# Side-chain replacements in a minibinder against an SRPBCC family protein

The starting design was a 63-residue minibinder that laid five strands against its target, an SRPBCC family protein from Helotiales.

Target sequence: MITTQIEIDASPETVRKVLLDFPNIDEWHTGFVKSITPLDTDDPLAIGKKLHCVMQDFEFDSIITENSPNKFAWQGPPVMTVSGLHSFLIEPSNSNPGGTTFTQVEEYSGGISFLMRPWLLGKPIKGQFEKYNTDLKKRCENL

Starting design: DEETDLKVVDDLGRVLYVTIKGSEESLDIKVRTDVGDYTHYMYFHYDKKNDNLSIKLEKVPRQ

A model of the two together, with the target as the first chain:
Amino acid sequence: MITTQIEIDASPETVRKVLLDFPNIDEWHTGFVKSITPLDTDDPLAIGKKLHCVMQDFEFDSIITENSPNKFAWQGPPVMTVSGLHSFLIEPSNSNPGGTTFTQVEEYSGGISFLMRPWLLGKPIKGQFEKYNTDLKKRCENL
Amino acid sequence: DEETDLKVVDDLGRVLYVTIKGSEESLDIKVRTDVGDYTHYMYFHYDKKNDNLSIKLEKVPRQ
């Protein structure tokens, strides 16, 4: 399991709106995530709908498992009989009233979890999530 | 420059064959697993100097 967290000086509603505005992700994020595109134009972010995710080195289709005011989540496809559940938590900040505590969580099943140790791939992958967090923070705070 | 080969078995008995090769400049990890009629490869290249992770996925028929 890899988890990252950042404090954003913007409301949870603002952060959620920016996060889920996938067509404009390239305006504020430069890094591992290249694009996220809903595969269906009818209710495109409903639970069970698919996202086509293009990363720096690979692409995949994910299935949305949660879409509520404070959580957005997807299930990645099985790769080598293992898969990842990715969650974005968009919670009111306890330390900065009116702000947001933004959390990313990636949960792995099977043998891939061994590779997520900090001295292997865990640190580099956590760094990619942290870059995404920092870019999202900048976008939300400069609206 | 060290090379380590591992066999990782998950709770379901699925096997990953992992090769780890580290240097001052990079970390390279190759993962192989056999699933049905296919062999799956996953290659991770971490450039430590530039903090850049590259990934390559392959799927080939099992021999």

The binder's first two strands met target Thr81, Gly110, Gly111, Phe114 and Leu120. Its third and fourth covered a largely hydrophobic surface including Met80, Leu115 and Leu121, while its fifth formed backbone hydrogen bonds with target Gln56 and Asp57. All structures and outcomes described here were computed, and remain plausible predictions untested by experiment. Each variant was made from the best design so far, called the incumbent.

## Valine 8 to leucine, leucine 27 to methionine, serine 54 to lysine and isoleucine 55 to tryptophan

Binder Val8 and Ser54 grazed target Gly111 and Asp57, respectively, and Leu27 rested against target Leu120. Binder Ile55 met target Phe58 and formed a backbone hydrogen bond with Asp57.

The variant matched the starting design in silico and was set aside. Trp55 reached target Phe32, Phe58 and Ile125 but lost the hydrogen bond, while Leu8 added target Phe114. Gains and losses may have cancelled.

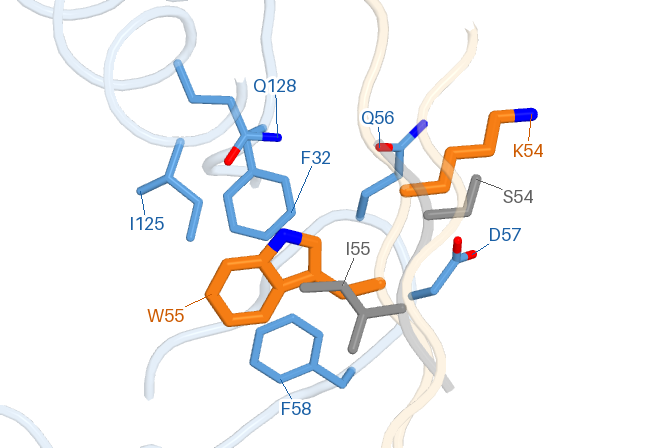
Isoleucine 55 to tryptophan and serine 54 to lysine near target Phe32, Asp57 and Phe58, with old side chains gray, new ones orange and target residues blue. Throughout, dashed lines are the polar contacts of just the one model drawn; the description keeps to bonds found in a majority of the models.

## Glycine 22 to arginine

Gly22, in the binder's second strand, had no stable partner on the target.

With arginine there, the variant outperformed the starting design in silico and became the incumbent. Arg22 hydrogen-bonded to the backbone of target Trp119, probably because its long side chain spanned a gap that glycine could not.

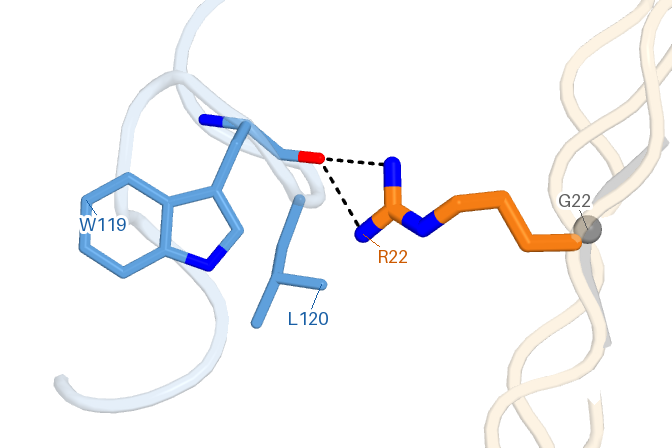
Glycine 22 to arginine beside target Trp119 and Leu120.

## Aspartate 10 to leucine, arginine 14 to glutamate, leucine 16 to arginine and arginine 22 to alanine

Binder Asp10, Arg14 and Leu16 lay against target Gly110, Thr81 and Gly111, respectively, and Arg22 bonded to target Trp119.

This combination underperformed badly in silico and could not be placed reliably on the target. Putting a charge at hydrophobic position 16 and removing the Arg22 bond were plausible causes, though neither was isolated.

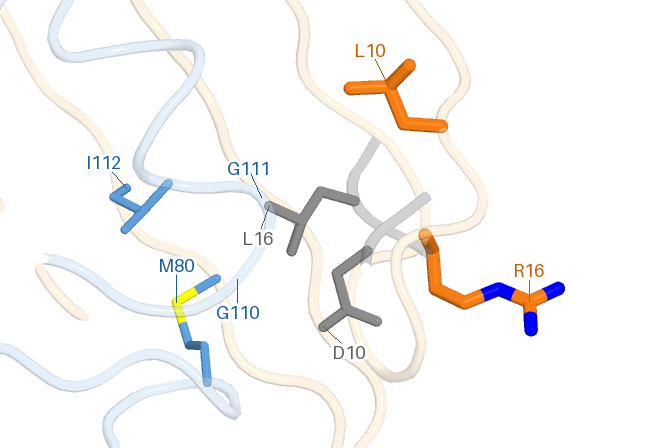
Aspartate 10 to leucine and leucine 16 to arginine, overlaid on the earlier pose near target Gly110, Gly111 and Ile112.

## Lysine 7 to leucine, aspartate 11 to valine, threonine 33 to glutamate and isoleucine 55 to valine

Lys7 and Asp11, in the binder's first strand, made no lasting target contact. Binder Thr33 touched target Met80, and Ile55 met target Phe32, Phe58 and Asp57.

The variant outperformed the incumbent by a wide margin in silico, and all four replacements were carried forward. Leu7 now covered target Phe114, Val11 met target Thr81 and Gly111, and the unchanged Val9 gained target Ile112 and Phe114. Val55 retained both aromatic partners and made a backbone hydrogen bond with target Gln56, whereas Glu33 largely left Met80. Exchanging charges for hydrophobic groups probably helped seat the first strand, but this variant alone could not apportion the credit.

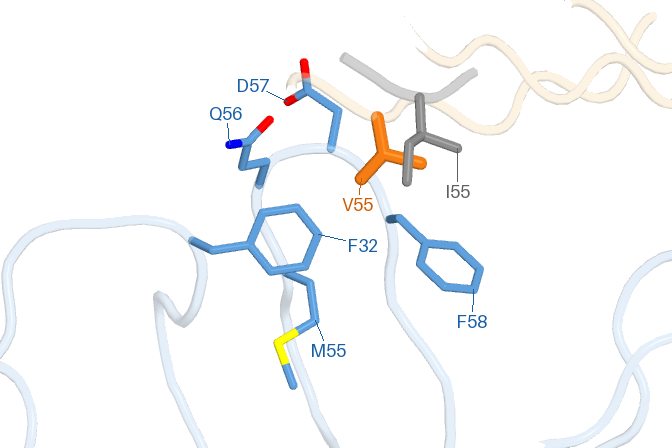
Isoleucine 55 to valine near target Phe32, Gln56 and Phe58.

## Histidine 40 to asparagine

His40, in the binder's fourth strand, only brushed target Met80.

The replacement underperformed in silico. Asn40 sat more closely against Met80, but binder Leu7 and Val9 lost their contacts as Leu6 took over target Phe114. That rearrangement may have outweighed the local gain.

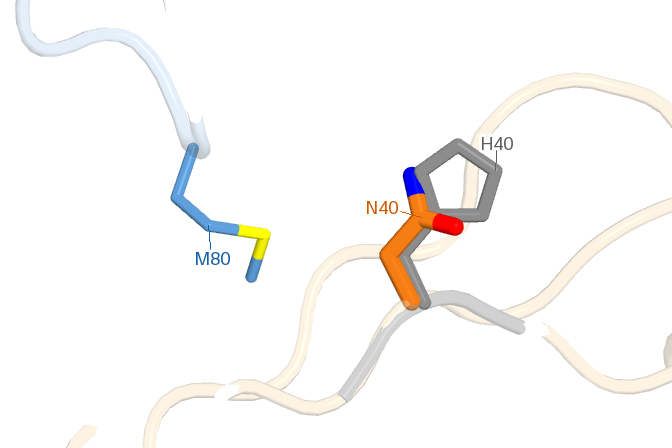
Histidine 40 to asparagine beside target Met80.

## Aspartate 51 to asparagine

Asp51, in the binder's fifth strand, made marginal contact with target Gln128.

In silico, the neutral amide underperformed the acid. Asn51 gained a backbone hydrogen bond with Gln128, but binder Leu57 lost its backbone pairing with target Asp57, possibly the more valuable interaction.

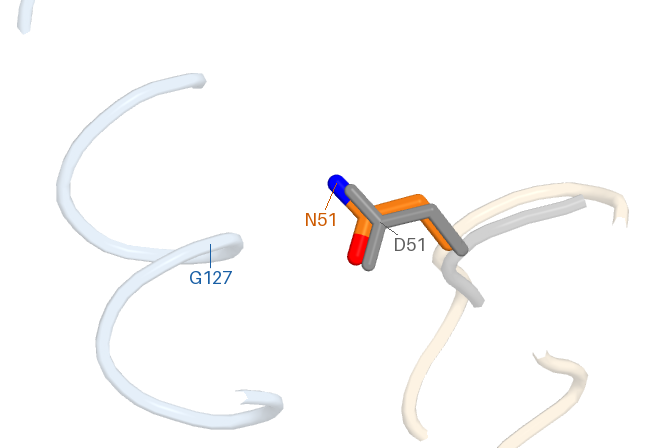
Aspartate 51 to asparagine near target Gly127.

## Arginine 14 to asparagine, arginine 32 to valine, methionine 42 to tryptophan and leucine 53 to tryptophan

Binder Arg14 touched target Thr81, Arg32 skimmed target Met80, and Met42 met target Phe58 and Met80. Binder Leu53 nestled among target Phe32, Pro124, Ile125 and Gln128.

The variant underperformed severely in silico, leaving no trustworthy pose. The tryptophans may have overfilled spaces suited to smaller side chains, although the arginine replacements could also have contributed.

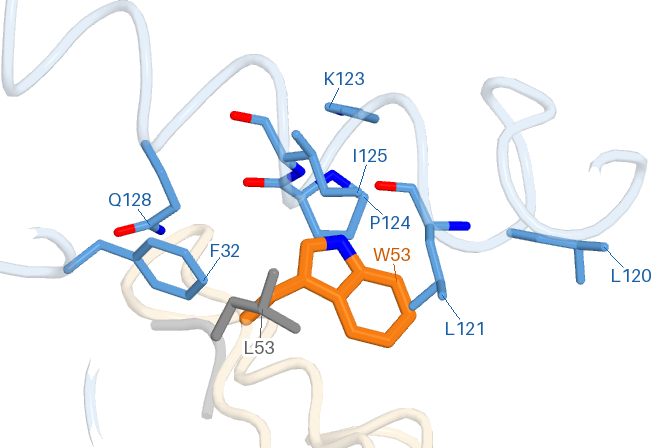
Leucine 53 to tryptophan, overlaid on the earlier pose among target Phe32, Pro124, Ile125 and Gln128.

## Isoleucine 20 to valine

Ile20, in the binder's second strand, leaned on target Leu120.

Removing a single carbon made the variant underperform sharply in silico. Val20 scarcely reached Leu120, and the pairing of binder Leu57 with target Asp57 disappeared. Isoleucine's extra length apparently mattered for this hydrophobic contact.

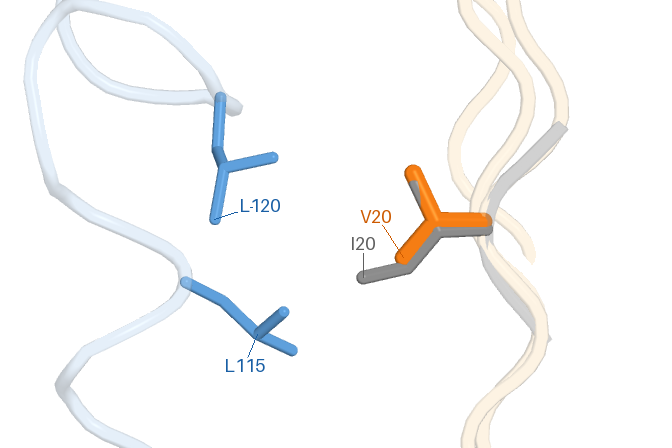
Isoleucine 20 to valine near target Leu115 and Leu120.

## Histidine 40 to serine

Binder His40 still lay at the fringe of target Met80.

Serine performed on a par with histidine in silico, so the incumbent stood. Ser40 was equally peripheral and, unlike asparagine, left the other contacts intact, suggesting that the ring itself contributed little.

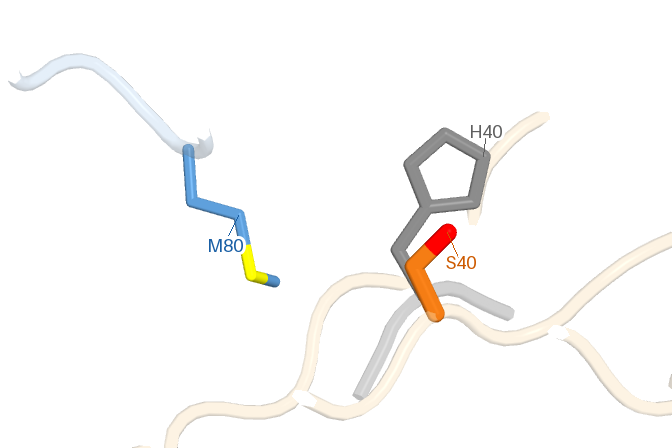
Histidine 40 to serine beside target Met80.

## Arginine 32 to lysine

Arg32, in the binder's third strand, had only glancing contact with target Met80.

The exchange made little difference in silico and was not retained. Lys32 preserved both the positive charge and the slight contact, which probably explained the tolerance.

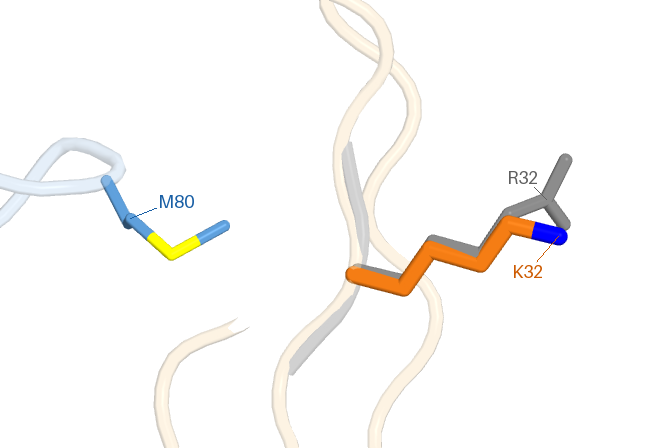
Arginine 32 to lysine beside target Met80.

## Arginine 22 to lysine

In this incumbent, binder Arg22 only grazed target Trp119 and Leu120.

Lysine underperformed arginine in silico. Its own contacts were similarly faint and did not explain the result, although binder Leu7 and Val9 again disengaged from target Phe114.

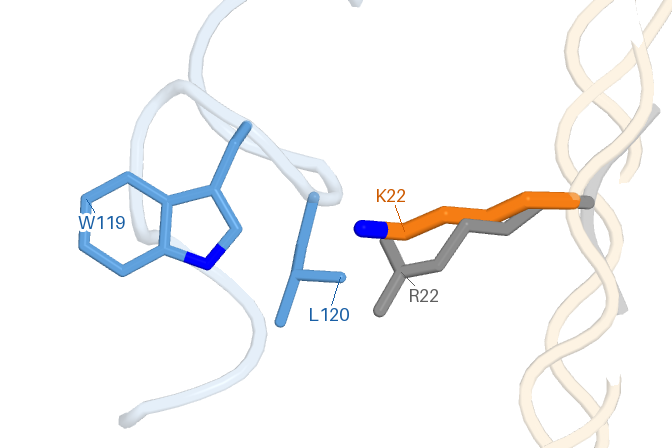
Arginine 22 to lysine beside target Trp119 and Leu120.

## Tyrosine 46 to lysine

Tyr46, in the binder's fourth strand, lay against target Pro124.

The variant underperformed heavily in silico. Lys46 still touched Pro124 and hydrogen-bonded to the backbone of target Leu120, but the pose shifted and binder Leu7 and Val9 lost their contacts. An aromatic ring probably offered proline a firmer seat than a flexible chain did.

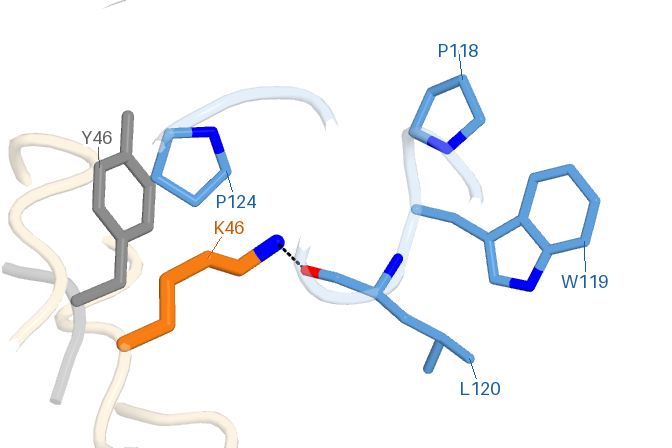
Tyrosine 46 to lysine near target Leu120 and Pro124.

## Valine 55 to tyrosine

Val55, in the binder's fifth strand, fitted against target Phe32 and Phe58, with a backbone hydrogen bond to Gln56.

In silico, tyrosine underperformed by a large margin. Tyr55 kept Phe32 and bonded to target Gln128, but gave up Phe58 and Gln56, while binder Lys56 and Leu57 lost their hold on target Asp57. Accommodating the phenol seemingly drew the strand away from the target loop.

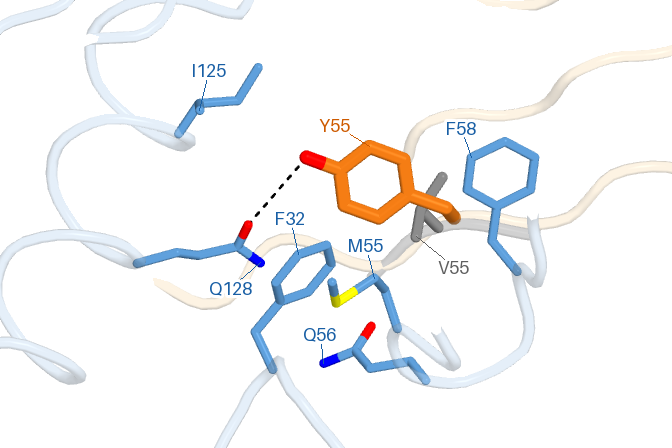
Valine 55 to tyrosine among target Phe32, Phe58 and Gln128.

## Valine 18 to isoleucine

Val18, in the binder's second strand, only just reached target Leu115.

This variant outperformed the incumbent in silico and succeeded it. Ile18 engaged target Ile112, Phe114 and Leu115, and binder Asp51 gained a backbone hydrogen bond with target Gln128. The added carbon likely filled a gap in the hydrophobic patch while preserving the beta branching that suits strands.

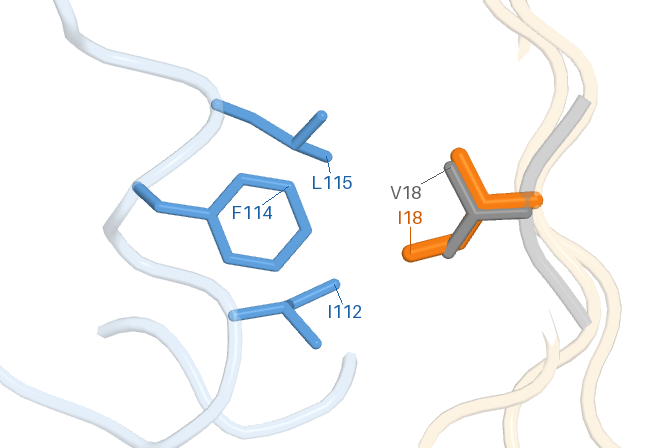
Valine 18 to isoleucine near target Ile112, Phe114 and Leu115.

## Valine 55 to isoleucine

This replacement restored the starting residue. Binder Val55 touched target Phe32 and Phe58 and now had backbone hydrogen bonds with Gln56 and Asp57.

The reversion underperformed greatly in silico. Ile55 retained only Phe58, and binder Leu7 and Val9 lost their contacts, suggesting that valine had contributed to the earlier combined gain. Valine probably best reconciled side-chain packing with backbone bonding. Size alone was an incomplete explanation, since tryptophan, alongside other replacements, had matched isoleucine.

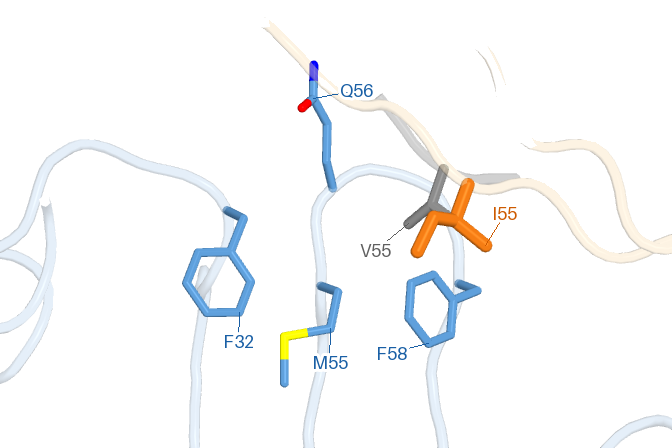
Valine 55 to isoleucine near target Phe32, Gln56 and Phe58.

## Phenylalanine 44 to serine

Phe44, in the binder's fourth strand, covered target Leu121.

The serine variant underperformed in silico. Ser44 still met Leu121, but binder Met42 left target Phe58, and binder Asp51 and Leu53 lost backbone hydrogen bonds. The ring's bulk may have supported the surrounding interface.

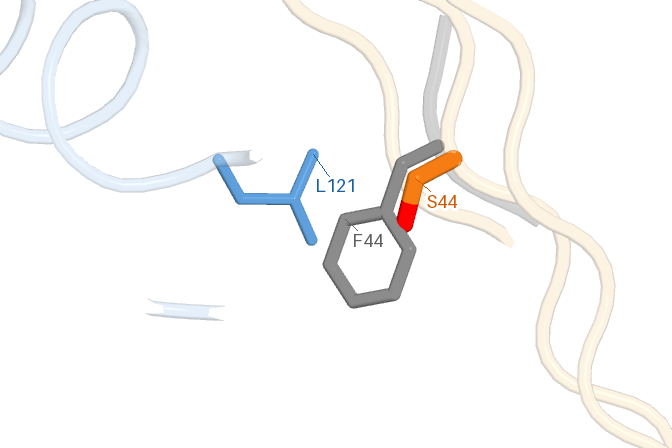
Phenylalanine 44 to serine beside target Leu121.

## Valine 9 to tryptophan

Val9, in the binder's first strand, sat against target Ile112 and Phe114.

Tryptophan underperformed drastically in silico. Trp9 found no stable partner, and binder Leu7 and Val11 lost theirs as Leu6 and Val8 moved onto target Phe114. The indole was probably too large for valine's site.

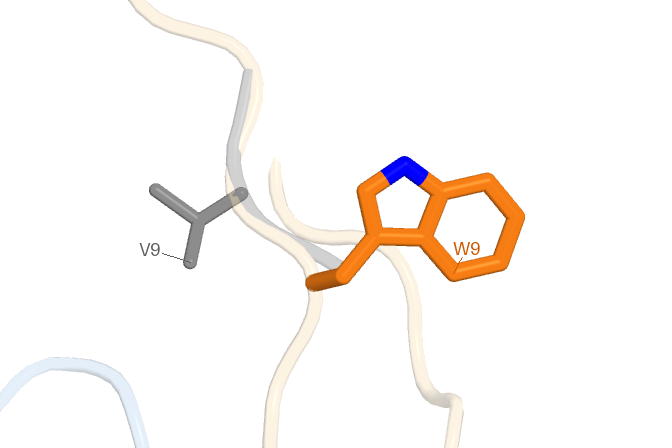
Valine 9 to tryptophan, with the old binder overlaid on the new pose and no target residue near enough to draw.

## The final design and what the target favored

The best design carried lysine 7 to leucine, aspartate 11 to valine, valine 18 to isoleucine, glycine 22 to arginine, threonine 33 to glutamate and isoleucine 55 to valine. It far outperformed the starting design in silico, with a confidently predicted interface.

Final design: DEETDLLVVDVLGRVLYITIKRSEESLDIKVREDVGDYTHYMYFHYDKKNDNLSVKLEKVPRQ

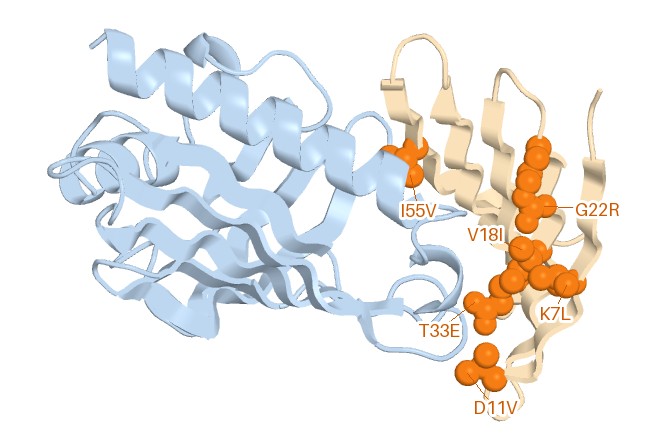
The final complex, with the target pale blue, the binder pale orange and side chains that differ from the start as orange spheres.

The predictions favored a hydrophobic binder face with closely fitted side chains. Leu7, Val9 and Ile18 covered the patch around target Phe114, with Val11 beside target Thr81 and Gly111. Binder position 20 needed isoleucine's reach toward target Leu120, and positions 44 and 46 did best with aromatic rings against target Leu121 and Pro124. In the fifth strand, Leu53 and Val55 met target Phe32 while leaving the backbone bonded to target Gln56 and Asp57. At the binder's periphery, arginine was preferred at 22, whereas 32 accepted lysine and 40 accepted serine but not asparagine.

The predictions argued against tryptophan at binder position 9, isoleucine or tyrosine at 55, and trimming the side chains at 20 and 44. They also disfavored gaining a new hydrogen bond at the cost of first-strand packing or fifth-strand backbone pairing.